Researcher: This site on a MoaD/ThiS family protein from Chloroflexota poses a mixed chemical problem: a nanobody must cover exposed hydrophobic side chains while accommodating both an acidic loop and a cluster of arginines.

The target sequence: MPTLRIPTHLRSHTEEQREVRVSGDTVAKILADFATRYPAVRPHVFDENGELRPFVNLFLNDEDVRFLQGTETHVNEDDRLMLLSTVAGG

The starting nanobody: QVQLVESGGGVVQAGGSLRLSCAASGSGSRILIMAWYRQAPGNVRRLVAAISRSGRGSNYEDSVRGRFTISRDNAENTVSLQMNSLKPEDTAIYYCNVHVVDDDTDEYSQSWGQGTQVTVSS

With each chain numbered sequentially, how do they meet?

Modeller: The binder's CDR1 covers target Phe59, CDR2 faces the acidic loop at Asp62 and Glu63, and CDR3 reaches the target's arginines and Leu84. All structures and outcomes here are computed, so experiments might show something different.

Researcher: In what direction, if any, does N59D/D106R/Y108W move binding?

Modeller: Sharply downward, in the prediction. Binder Asp106 originally pairs with target Arg5, Arg11 and Arg18, so arginine there probably meets repulsion. The mutations also enlarge Tyr108 and put charge beside target Phe67. No reliable bound structure emerges to separate these effects.

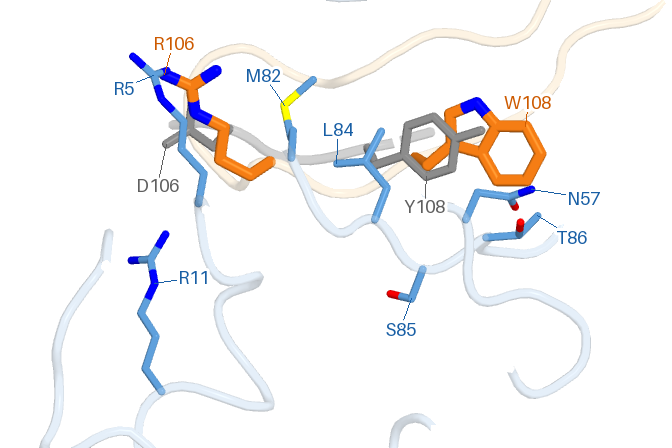
Y108W and D106R near target Arg5, Arg11 and Leu84, with old side chains gray, new ones orange and target residues blue. In every panel, a dashed line is a polar contact in that particular model; some don't hold up in repeat predictions, and the text doesn't count them.

Researcher: Does R53K/D104L/Y108F reduce the binder's hold?

Modeller: Yes, the predicted hold is reduced. Yet binder Lys53 keeps the salt bridge to target Asp62, Leu104 remains peripheral, and Phe108 covers target Phe59 and Leu84 as tyrosine does. The contacts leave the loss unexplained.

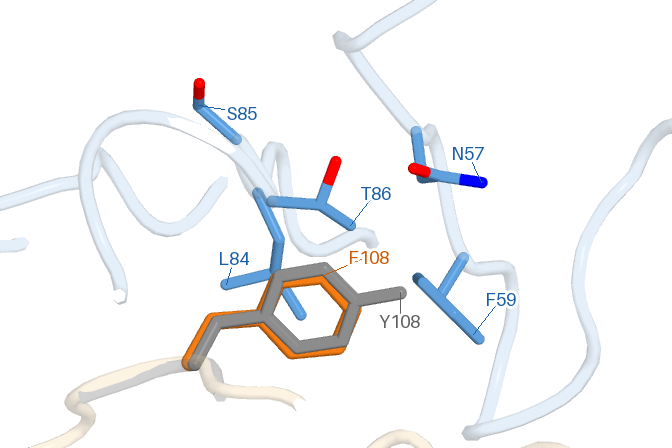
Y108F beside target Asn57, Phe59 and Leu84.

Researcher: Is R53S/G57Y/Q110E beneficial, detrimental or neutral?

Modeller: Beneficial, as modelled, and it becomes the working design. In CDR2, Tyr57 lies against target Glu63, Phe67 and Leu68, where glycine offers almost nothing. Binder Ser53 trades the Asp62 salt bridge for a hydrogen bond to that residue's backbone, while Glu110 makes no lasting contact. The added aromatic packing plausibly helps, though it is not isolated.

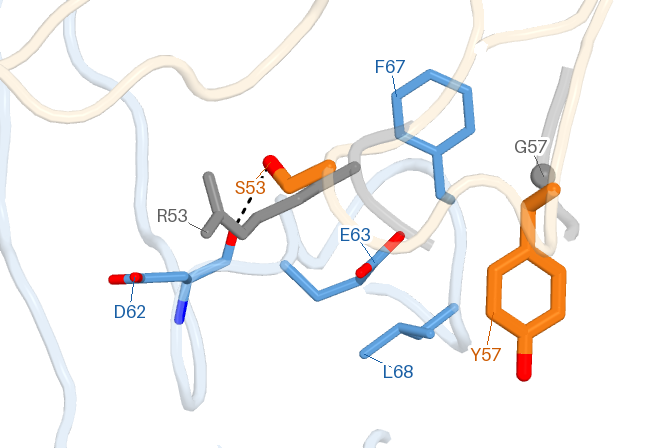
R53S and G57Y with target Asp62, Glu63, Phe67 and Leu68.

Researcher: By your best estimate, does R30V/T105A/D106N strengthen, weaken or preserve binding?

Modeller: It weakens predicted binding greatly, leaving no credible pose. Valine cannot replace binder Arg30's salt bridge to target Asp62, and Asn106 lacks the charge that suits the target's arginines. Alanine could in principle keep binder Thr105's backbone bond to target Thr8, so I suspect the lost charges.

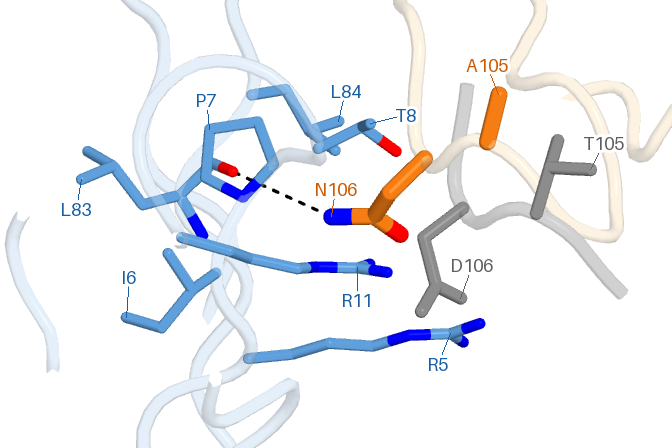
D106N and T105A near target Arg5, Thr8 and Arg11.

Researcher: Which binds more tightly, S54G/D106G/E107D or the working design?

Modeller: The working design, by a wide predicted margin. Binder Gly106 gives up the arginine salt bridges, and Gly54 keeps only a backbone bond to target Glu63. Position 107 contributes little contact either way, so the glycines are the likelier cause.

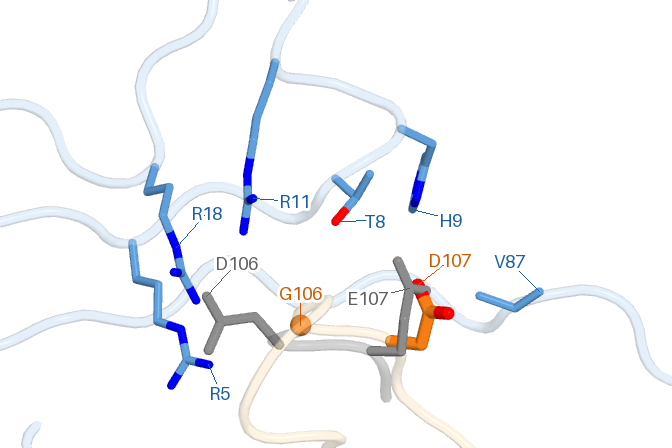
D106G and E107D with target Arg5, Thr8, Arg11 and Arg18.

Researcher: Which way, if any, does I33Y/S54K/E107Y shift binding?

Modeller: Far downward, with no dependable complex predicted. In CDR1, Ile33 fits against target Phe59, Asp64 and Phe67, where tyrosine may be too bulky. Binder Lys54 also removes the hydroxyl that bonds to target Glu63, so the blame may be shared.

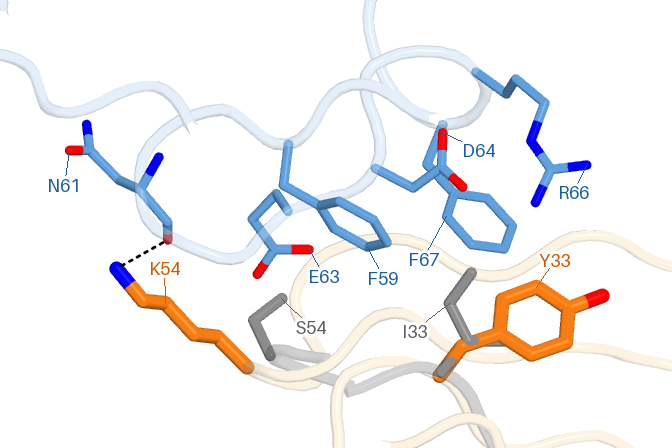
I33Y and S54K near target Phe59, Glu63, Asp64 and Phe67.

Researcher: Does A50R/S53L/R56K loosen the hold?

Modeller: No, the computed hold is about the same, so the working design stays. Binder Arg50 gains a salt bridge to target Asp64, Leu53 replaces a hydrogen bond with packing against target Asp62, and Lys56 stays free. Binder Leu32, Ser52 and Asp106 lose some packing, perhaps offsetting the gains.

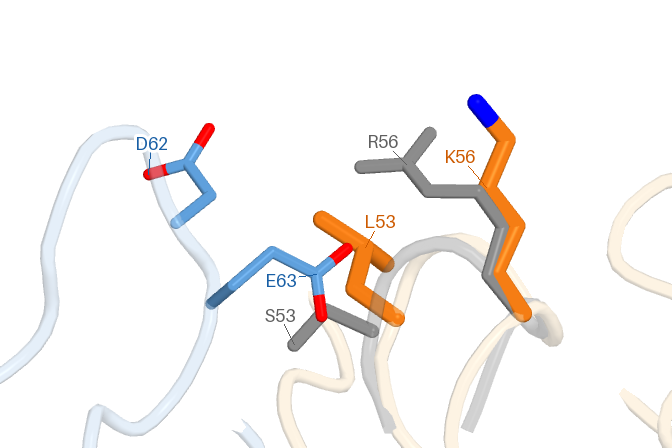
S53L and R56K with target Asp62 and Glu63.

Researcher: Choose a label for I51M/V101P/Y108T: beneficial, detrimental or neutral.

Modeller: Strongly detrimental, and the predicted pose becomes uncertain. Binder Val101 and Tyr108 both rest on target Leu84, whereas Ile51 only grazes target Phe67. Threonine cannot cover the area of an aromatic ring, and proline may distort CDR3.

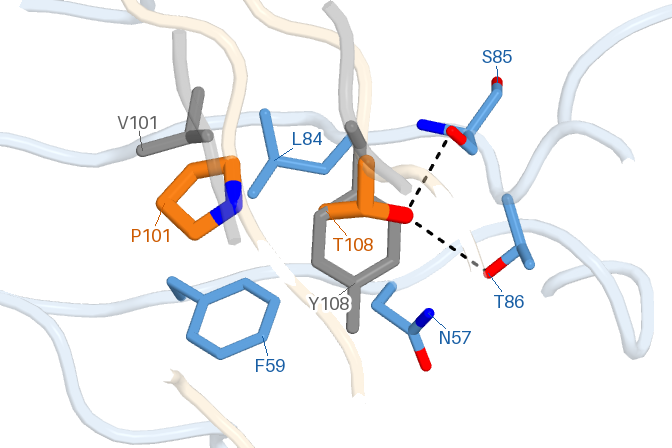
Y108T and V101P near target Phe59, Leu84 and Thr86.

Researcher: Would you expect I31P/R56K/S58A/D102N to strengthen, weaken or preserve binding?

Modeller: Strengthen it, by this prediction, and these mutations are carried forward. The changed residues hardly touch the target. Elsewhere, binder Asp103 gains a salt bridge to target Arg5 and binder Asn59 settles against target Phe67, although Thr105 loses its backbone bond and Arg30 nears the like-charged Arg5. The benefit may be indirect, through loop shape.

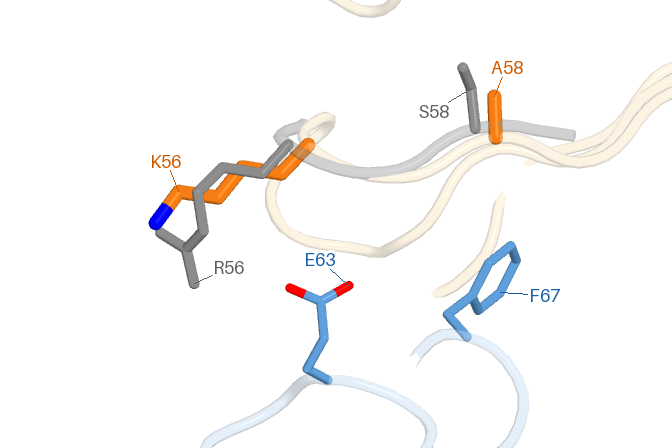
S58A and R56K with target Glu63 and Phe67.

Researcher: Compare R30Y/V101F/Y108N with the working design: which binds more tightly?

Modeller: The working design is predicted to, by far, and the variant cannot be placed reliably. Binder Tyr30 cannot form a salt bridge with target Asp62, Phe101 may crowd target Leu84, and Asn108 puts a small polar group where a ring covers target Phe59 and Leu84.

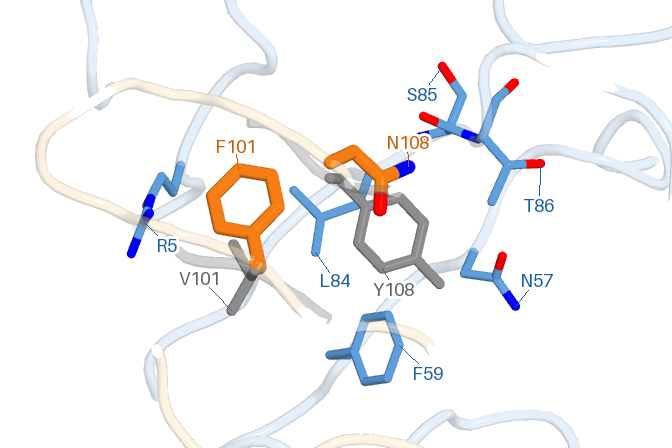
Y108N and V101F laid onto the earlier design's pose, near target Phe59 and Leu84.

Researcher: Does S29V/P31I/V100A move binding in either direction?

Modeller: No, predicted binding stays roughly level, and the mutations are not kept. None of these CDR1 and CDR3 residues holds a lasting target contact before or after, which may explain the tolerance.

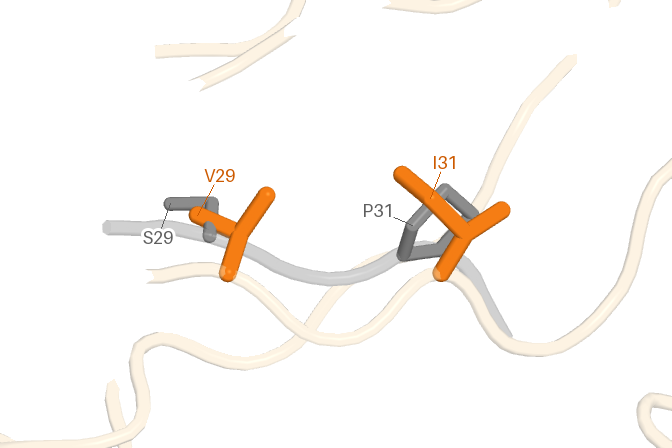
S29V and P31I, with no target residue near enough to draw.

Researcher: Does R30K/S54D/Y57Q reduce the hold?

Modeller: Yes, the modelled hold drops greatly, with no trustworthy pose. Binder Asp54 replaces a hydrogen-bonding serine with negative charge beside target Glu63, probably causing repulsion. Gln57 also removes the binder's ring from target Phe67 and Leu68, and Lys30 may reach target Asp62 less well.

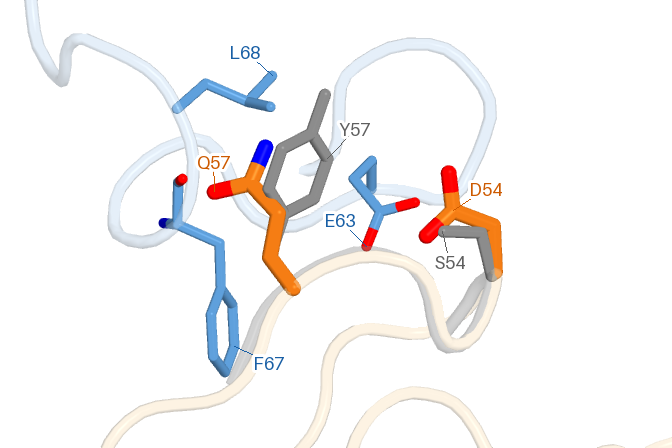
Y57Q and S54D laid onto the earlier design's pose, beside target Glu63, Phe67 and Leu68.

Researcher: Which label fits I33V/S53A/H99G: beneficial, detrimental or neutral?

Modeller: Neutral, as computed, so the working design stands. Binder Val33 keeps target Phe67 but releases Phe59 and Asp64, Ala53 swaps a hydrogen bond for packing at target Asp62, and Gly99 loses only glancing contacts. A new backbone bond between binder Tyr108 and target Val87 may compensate.

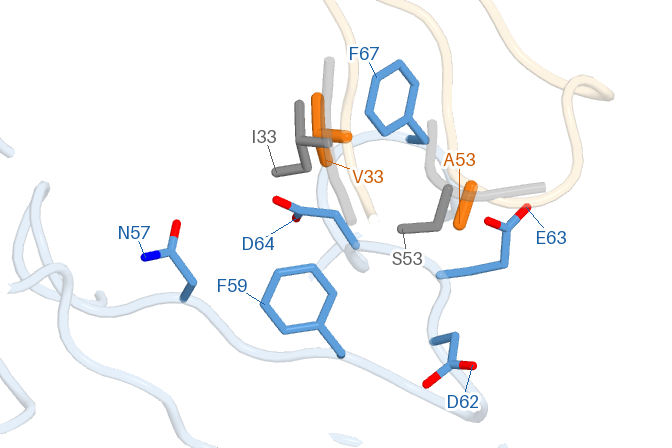
I33V and S53A near target Phe59, Asp62 and Phe67.

Researcher: What is your estimate for I33F/A50I/S52Y: stronger, weaker or preserved binding?

Modeller: Much weaker, and no convincing complex is predicted. Binder Ile33, Ala50 and Ser52 all sit against target Phe67, so enlarging them together probably overfills the space. Flexible arginine is tolerated at 50, which suggests that shape matters as well as size.

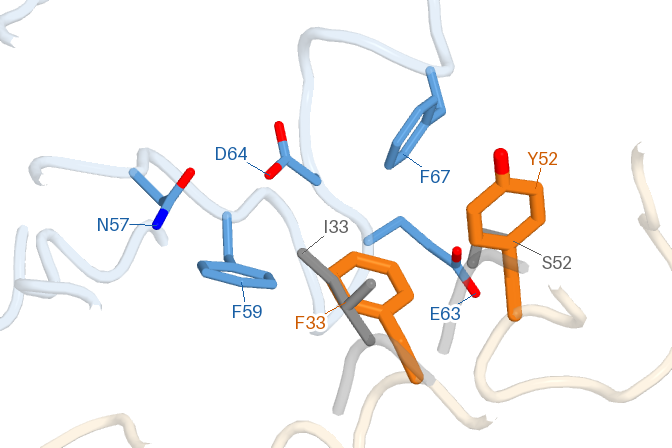
I33F and S52Y near target Phe59, Glu63 and Phe67.

Researcher: Between S52I/Y57F/D106Q and the working design, which binds more tightly?

Modeller: The working design, by a large computed margin; the variant's placement is unresolved. Binder Ile52 cannot make serine's hydrogen bond to target Glu63, and neutral Gln106 cannot form the arginine salt bridges. Either could mask any effect of removing binder Tyr57's hydroxyl.

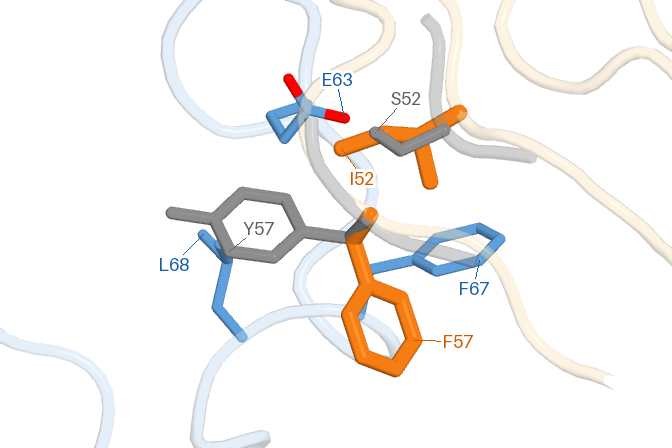
Y57F and S52I laid onto the earlier design's pose, with target Glu63, Phe67 and Leu68.

Researcher: Where does S52G/A58I/V101T take binding?

Modeller: Steeply downward, in the model. Binder Gly52 loses the hydrogen bond to target Glu63 and most packing against Phe67, while Ile58 remains marginal. Thr101, similar in size to valine but polar, no longer rests on target Leu84. Both losses suggest that small side chains matter here.

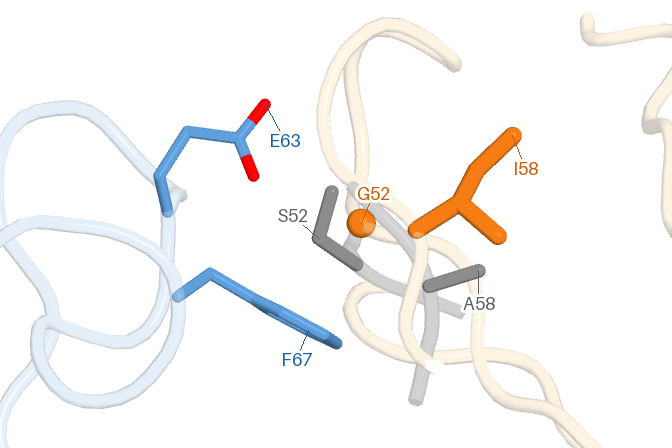
S52G and A58I beside target Glu63 and Phe67.

Researcher: Does S54H/Y57R/Y108F lessen the hold?

Modeller: Yes, the expected hold is weaker. Binder His54 loses the side-chain hydrogen bond to target Glu63, and Phe108 loses one to target Asn57. Binder Arg57 bonds to target Phe67's backbone but abandons Glu63 and Leu68, while binder Ile33 and Ala50 slip off Phe67. Any of these could contribute.

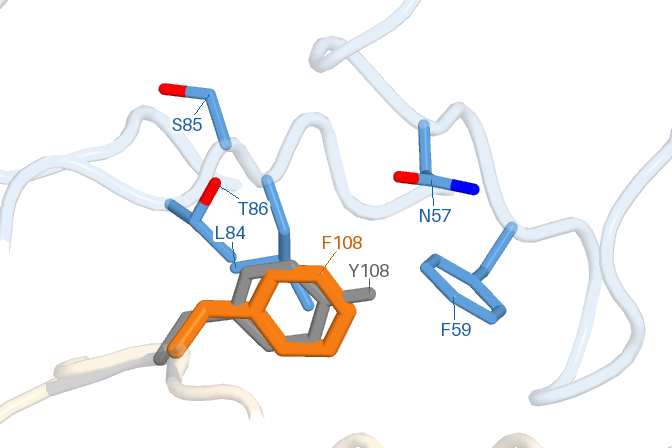
Y108F with target Asn57, Phe59 and Leu84.

Researcher: Would you call R30K/L32F/Y108F beneficial, detrimental or neutral?

Modeller: Highly detrimental, by prediction. Binder Lys30 loses the salt bridge to target Asp62, and Phe108 cannot hydrogen-bond to target Asn57. Binder Phe32 adds packing against target Met82, and Phe108 gains a backbone bond to target Val87, but these apparently fail to compensate.

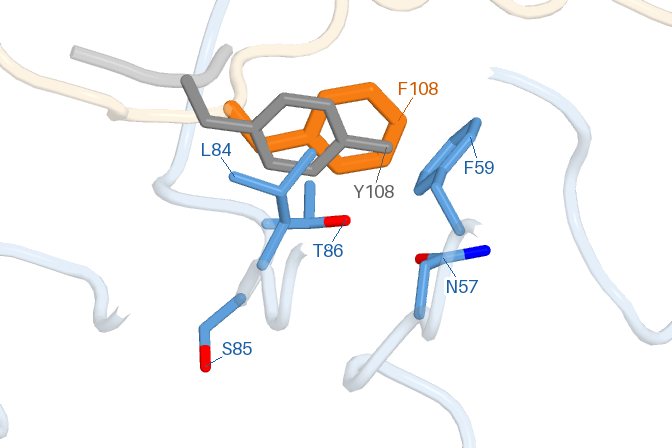
Y108F near target Asn57, Leu84 and Thr86.

Researcher: Does I33V/H99N/S109I strengthen, weaken or preserve binding?

Modeller: It strengthens predicted binding and becomes the working design. Binder Val33 again keeps only target Phe67, while Asn99 and Ile109 merely brush the target's C-terminal tail. However, backbone hydrogen bonds now link binder Tyr108 to target Val87, and binder Glu110 to target Val87 and Gly89. Isoleucine favors extended backbones and may encourage this pairing, though its effect is not isolated.

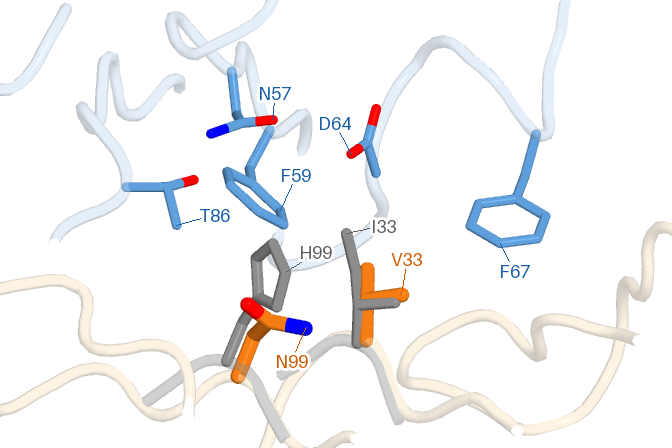
I33V and H99N near target Phe59, Phe67 and Thr86.

Researcher: Which design is best overall?

Modeller: The one combining R53S/G57Y/Q110E, I31P/R56K/S58A/D102N and I33V/H99N/S109I. It is predicted to bind far better than the start, with a confidently modelled interface.

Its sequence: QVQLVESGGGVVQAGGSLRLSCAASGSGSRPLVMAWYRQAPGNVRRLVAAISSSGKYANYEDSVRGRFTISRDNAENTVSLQMNSLKPEDTAIYYCNVNVVNDDTDEYIESWGQGTQVTVSS

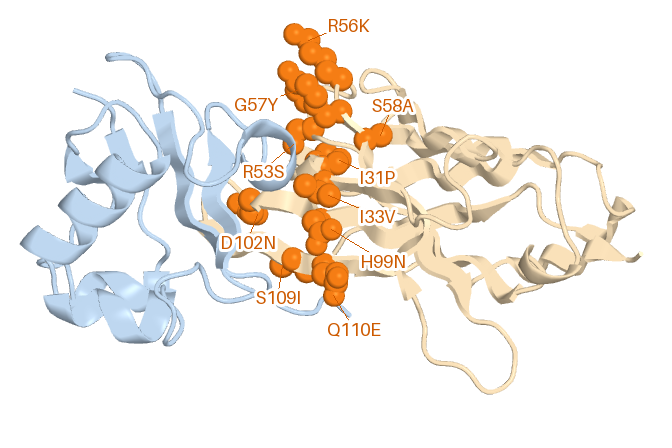
The final complex, with the target pale blue, the binder pale orange and side chains that differ from the start as orange spheres.

Researcher: What does this target want from a binder?

Modeller: The predictions favor matched charges: binder Asp103 and Asp106 facing the target's arginines, and binder Arg30 facing target Asp62. They favor small hydroxyl side chains at binder positions 52 and 54 for target Glu63, and Tyr57 with compact neighbors at 33 and 50 around target Phe67. Binder Leu32, Val101 and Tyr108 cover the target's Phe59 and Leu84 patch, while CDR3's backbone pairs with the tail.

Because the mutations come in groups, individual roles remain inferences. Still, the predictions argue against removing the charge at binder position 106, replacing Arg30 or Tyr108 even conservatively, putting aromatics at 33, or substituting Ser52, Ser54 or Val101.